Q: The target is an Lcl C-terminal domain-containing protein from Alteromonadales.

Target sequence: MMINKEGTMRIFSKLSIIVTTTIFACSANAQVCVGNIPSTSPTAQFTVNADGTAIDNSTGLMWMRCSIGQSWDATNSTCTGGTEQLTWQQALQVAADYQYAGFDDWQLPNVKELSSLVERQCVDAAINNVVFPATLAQNYWTNTSGVGSITQAWAVAFYSGKTNLRSKASDVHLRLMRYAK

Starting binder: DDYYKYDLSEEFQKIMKLLLAELKKQGLLEEYYNREKEEFEDSPPEYAKEYISFLEKLIEEIE

Here is the predicted structure of the unmutated complex.
């Protein structure tokens, strides 16, 4: 009985596992939209800048187009790399110190400001993904603390556009904004 | 403090039913529902229980 047959089978099994692991990376691209209702966050509402910022002309807010942790790719007009997930206190600290596109007054949005980006026509993600490419269909922090629940703060869940109370100790994504003229 | 109640409005229900029906057409509805439920399954706060029940009702209505 040749031991090499068992060794060969082990090698094939390891290769199969490696291939399976790479398949897990493909699940994040399935935005679903319905086109028979009016858009709530149409592309024409934004002034989109080459530096990775966009002005929402309906609110007067300027947004970073990428999530915190991602890099703006001006050549392809998209966001690359992984996002950061931070506790609520870390998110407030990062926003207070952030410098981008010649500005230093970036802020974590309140729950109404962040909810204004929700595209009600879409889920996974519930956002205009032309203006805000590579937005995760997950929770994003707001600076709004929970009333009656001082250990929690509000997040906007971009898988549906709903709001969630999350523990301030949870690691959650960020998108920063600033007041524009 | 009633931000989640905005999400339960009649207008939001109509929009969500269209989105859930489209997810069903694409074979993605069960995965979407399970992700919503899994977020809160072990220790859901009271508002999350209300939202999950609302979602289940809408899914049943789109059959």

A: All structures and binding outcomes here are computed predictions, not measurements.

Q: Binder Tyr32 rests against target Asp124 and Tyr159, and binder Arg35 forms a salt bridge with that aspartate. Give me a call on Y32K/R35H: keep, cut, or indifferent?

A: Cut; predicted binding worsens greatly, and no reliable pose emerges. Losing the ring, the salt bridge or both could be responsible.

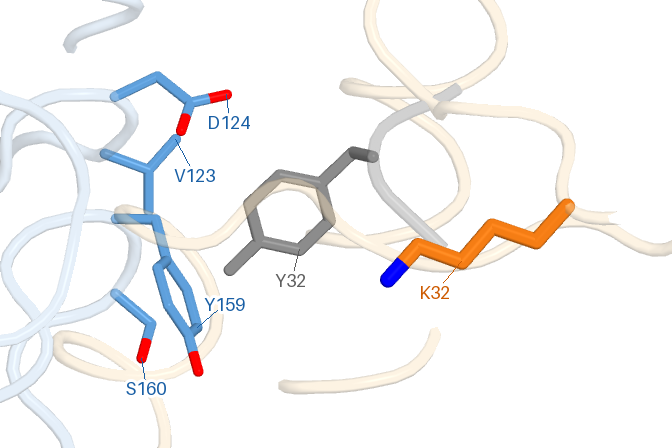
Y32K overlaid on the earlier pose, with the old side chain gray, the new one orange, and target residues including Asp124 and Tyr159 blue. Here and below, any dashes link polar atoms that lie close in one sampled model; only those that persist from model to model count as bonds in the text.

Q: Binder Glu22 lies against target Val32 and Val34. True or false: E22T binds less well than the reference, our best design so far.

A: True, it is predicted to bind far less well, with no trustworthy placement. Threonine may be too short to cover the valines, and it suits helices less.

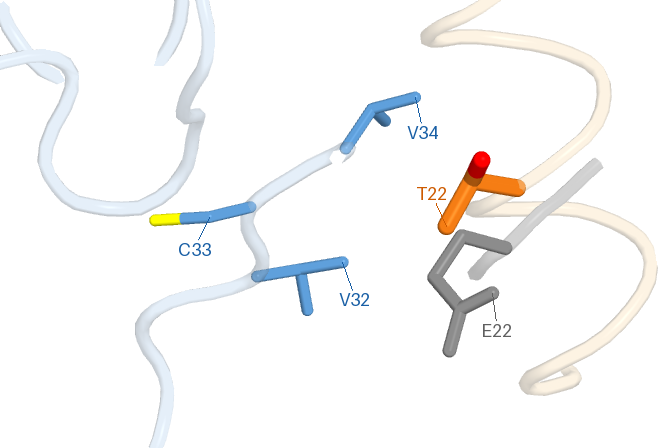
E22T beside target Val32 and Val34.

Q: Binder Asp7 touches target Lys162 and hydrogen-bonds to the Thr163 backbone. Binder Glu39 hydrogen-bonds to target Asn139 and pairs with Arg166. Does D7N/E39D bind more tightly than the reference?

A: Yes, far more tightly in the model, so it becomes the reference. Both positions keep their contacts. Binder Asp39 adds hydrogen bonds to target Tyr159 and Asn164, and binder Asp42 meets target Arg166. The shorter acid seems to fit this polar patch better, though neither replacement is tested alone.

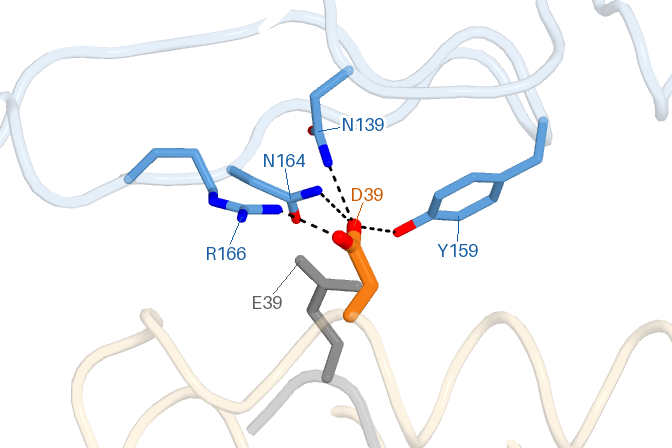
E39D among target Asn139, Tyr159, Asn164 and Arg166.

Q: Binder Glu36 touches target Tyr159 and forms a salt bridge with Lys162. Which way does E36F move binding?

A: Downward: predicted binding deteriorates. Phenylalanine touches both residues but cannot pair with the lysine's charge. That probably matters, even though binder Asp39 picks up a bridge to it.

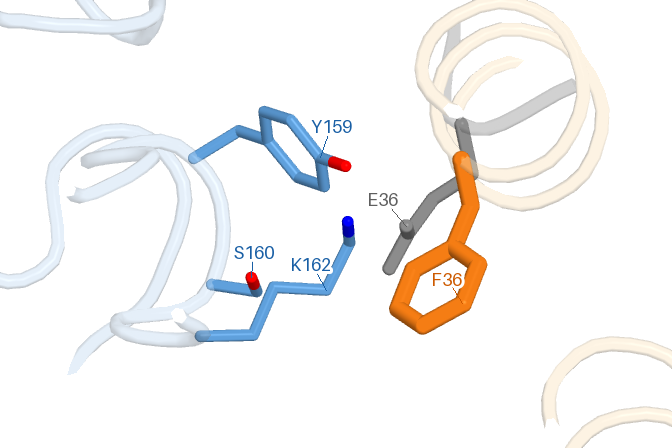
E36F near target Tyr159 and Lys162.

Q: Binder Ile15 contacts target Arg120, while binder Glu22 covers target Val32 and Val34. Should I expect I15F/E22R to boost binding?

A: No, expect a steep decline, without a dependable pose. Extra bulk or the reversed charge might be responsible; this trial cannot separate them.

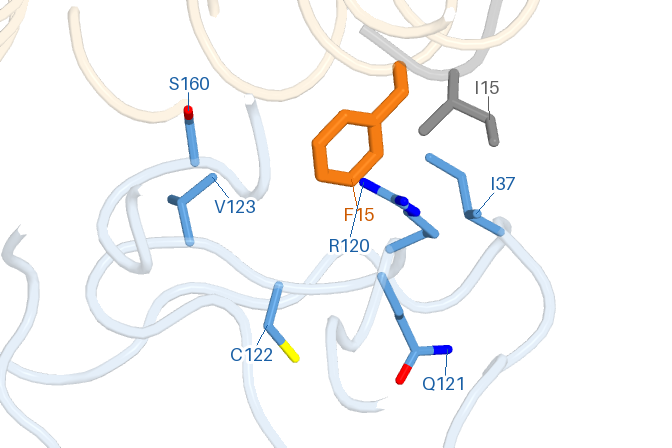
I15F near target Ile37 and Arg120.

Q: Binder Leu19 nestles among target Val34, Ile37, Cys122 and Val123, and binder Glu36 meets target Tyr159 and Lys162. What does L19P/E36D do to the strength of the complex?

A: It sharply weakens the modelled complex, leaving the pose uncertain. Proline probably disrupts the binder's second helix, and the shorter acid may also reach the lysine poorly.

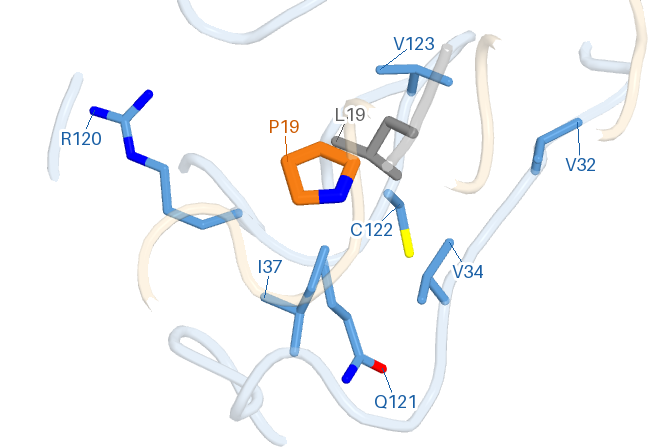
L19P overlaid on the earlier pose, near target Val34, Ile37, Cys122 and Val123.

Q: Binder Tyr3 sits against target Val111, Lys112, Trp154 and Thr163. Your call on Y3F: keep, cut, or indifferent?

A: Indifferent; predicted binding is flat, so the reference stands. Phenylalanine retains those contacts and the backbone hydrogen bond to target Thr163, suggesting the hydroxyl is dispensable.

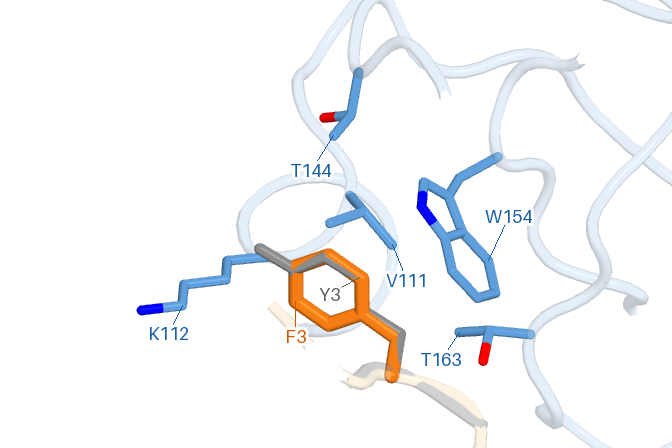
Y3F among target Val111, Lys112, Trp154 and Thr163.

Q: Binder Leu18 touches target Ile37, and binder Tyr32 touches target Asp124 and Tyr159. True or false: L18F/Y32L no longer binds as well as the reference.

A: True, computed binding is much poorer. Binder Phe18 still reaches target Ile37, while binder Leu32 keeps target Tyr159 but loses Asp124. The missing ring is a plausible cause, although bulk at position 18 may contribute.

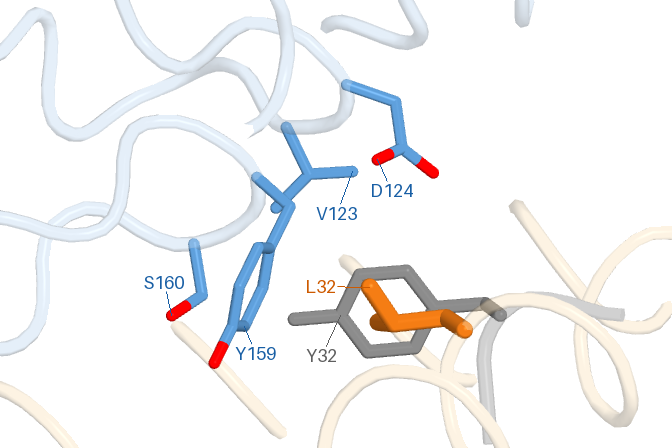
Y32L beside target Asp124 and Tyr159.

Q: Binder Asn34, in the third helix, has no lasting target contact. Does N34F bind more tightly than the reference?

A: No, about as tightly by prediction, and it is not adopted. Phenylalanine finds no stable partner either, which likely explains the indifference.

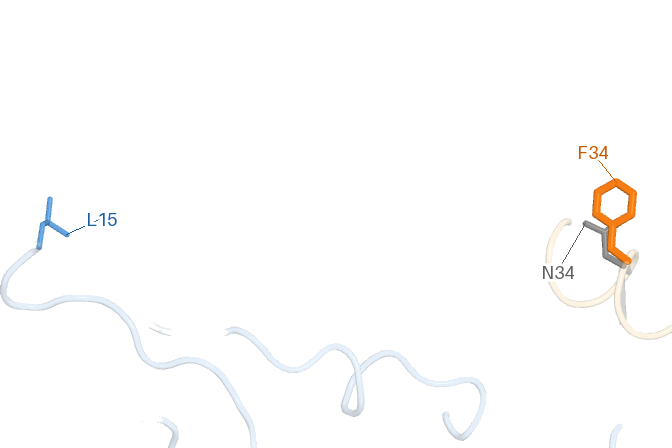
N34F with target Leu15.

Q: Binder Tyr3 occupies the target's Val111 and Trp154 patch, and binder Leu19 its Val34, Ile37, Cys122 and Val123 patch. Which way does Y3F/L19K move binding?

A: No clear change is predicted, so the reference stays. Binder Phe3 loses target Lys112. Binder Lys19 still touches target Cys122 and Val123, and hydrogen-bonds to the backbones of target Arg120, Cys122 and Ser160. Those bonds, plus a salt bridge from binder Glu11 to target Arg120, may offset lost hydrophobic contact.

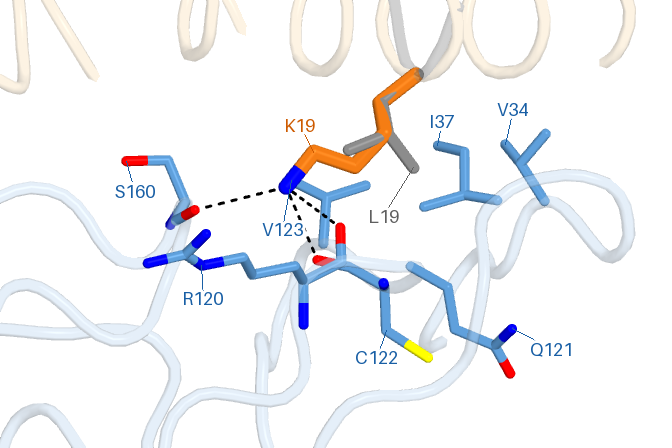
L19K near target Arg120, Cys122, Val123 and Ser160.

Q: Binder Tyr3 still contacts target Val111, Lys112, Trp154 and Thr163. Should I expect a boost from Y3I?

A: No, expect a decline. Isoleucine loses only target Lys112, which the previous trial also loses without net cost. A flat ring may simply fit this patch better than a branched chain.

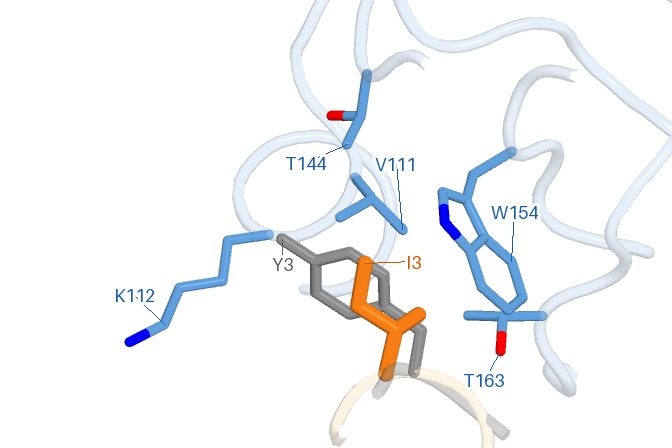
Y3I among target Val111, Lys112, Trp154 and Thr163.

Q: Binder Phe12 touches target Lys162, and binder Asp39 bonds with target Asn139, Tyr159, Asn164 and Arg166. What does F12Q/D39N do to the complex?

A: It is predicted to weaken it greatly. Binder Gln12 shifts to target Arg120, and binder Asn39 keeps only target Tyr159. Removing the charge probably undoes the polar network, but first-helix contacts also shift, and either replacement could contribute.

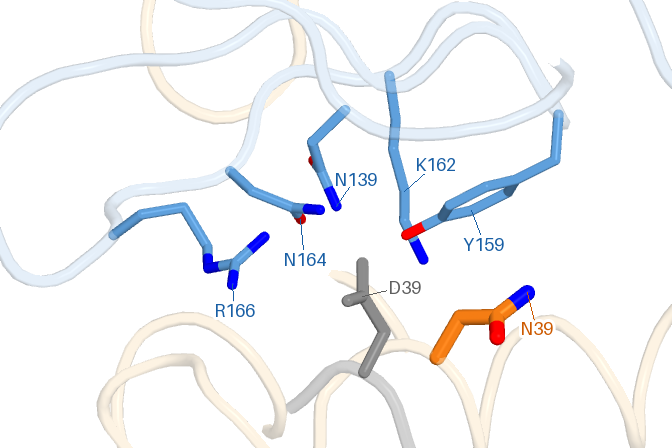
D39N with target Asn139, Tyr159, Asn164 and Arg166.

Q: Binder Tyr32 leans on target Asp124 and Tyr159, while binder Asn34 has no regular partner. Keep, cut, or indifferent for Y32F/N34D?

A: Indifferent; computed binding is level, and the reference holds. Binder Phe32 keeps both contacts and adds target Val123, while binder Asp34 stays unengaged. The ring appears to matter more than its hydroxyl.

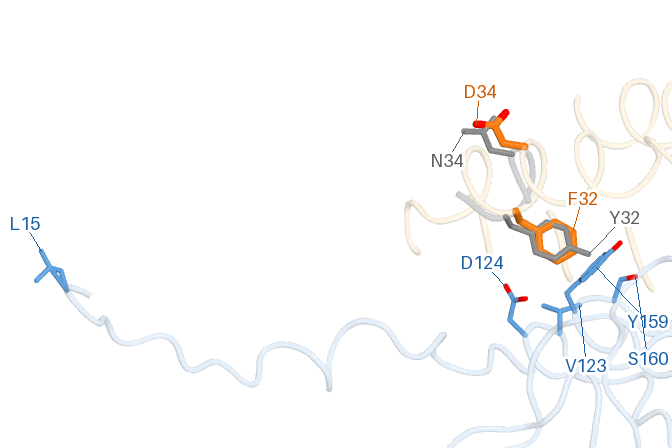
Y32F/N34D with target Leu15, Val123, Asp124 and Tyr159.

Q: Binder Leu19 fits against target Val34, Ile37, Cys122 and Val123. True or false: L19F binds less well than the reference.

A: True, far less well in the prediction. The ring keeps those neighbours and adds target Gln121, but binder Ile15, Leu23 and Phe40 lose target Arg120, Val123 and Lys162, respectively. A rigid ring may wedge the surfaces apart where leucine or flexible lysine fits.

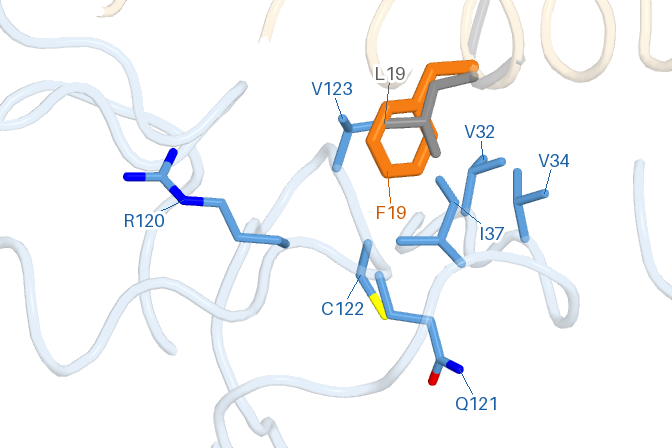
L19F near target Val34, Ile37, Gln121 and Val123, with the old binder overlaid on the new pose.

Q: Binder Glu50, in the fourth helix, makes no consistent target contact. Does E50K bind more tightly than the reference?

A: Yes, tighter binding is predicted, and it becomes the reference. Binder Lys50 has no consistent contact either. Binder Tyr32 gains target Val123, and binder Glu36 settles against target Lys162 as binder Phe40 leaves it. These shifts do not clearly explain the gain.

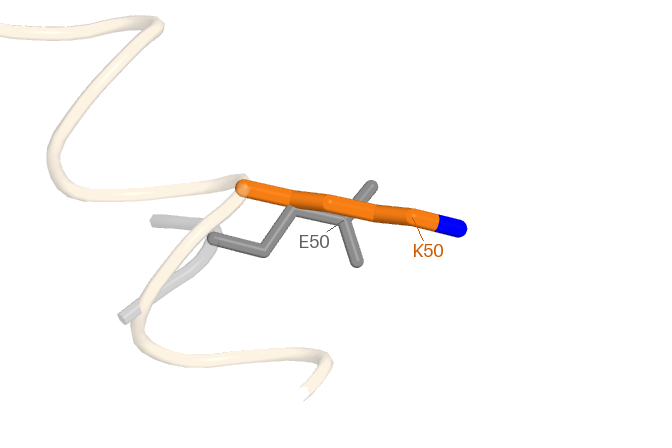
E50K, with no target residue close enough to draw.

Q: Which design is best overall?

A: D7N/E39D/E50K, predicted to bind far better than the start: DDYYKYNLSEEFQKIMKLLLAELKKQGLLEEYYNREKEDFEDSPPEYAKKYISFLEKLIEEIE

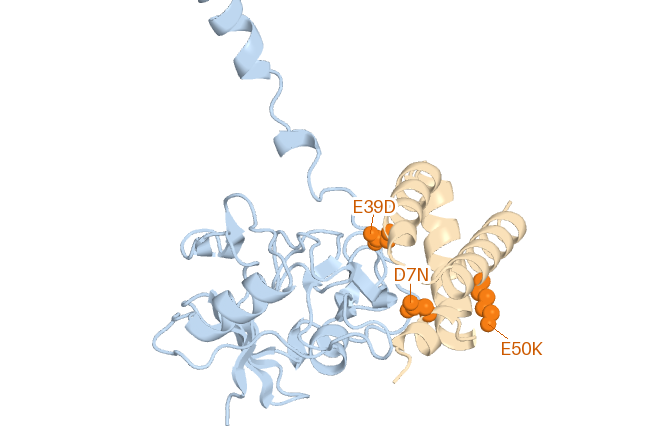
The final complex, with the target pale blue, the binder pale orange and the D7N/E39D/E50K side chains as orange spheres.

Q: What does this target want from a binder?

A: The predictions favor aromatic rings at binder position 3, against target Val111 and Trp154, and position 32, against target Asp124 and Tyr159. Binder Leu19 and Glu22 cover the valine-rich patch, with lysine tolerated at 19 alongside Y3F.

They also favor charge pairs: binder Arg35 with target Asp124, binder Glu36 with target Lys162, and binder Asp39 with target Arg166 and its polar neighbours. Binder Asn7 accompanies Asp39, and Lys50 seems to help indirectly.

They disfavor isoleucine at binder position 3, phenylalanine at 19 or 36, and threonine at 22. Proline at 19, a nonaromatic residue at 32 and a neutral one at 39 also look risky, though that evidence comes from paired replacements.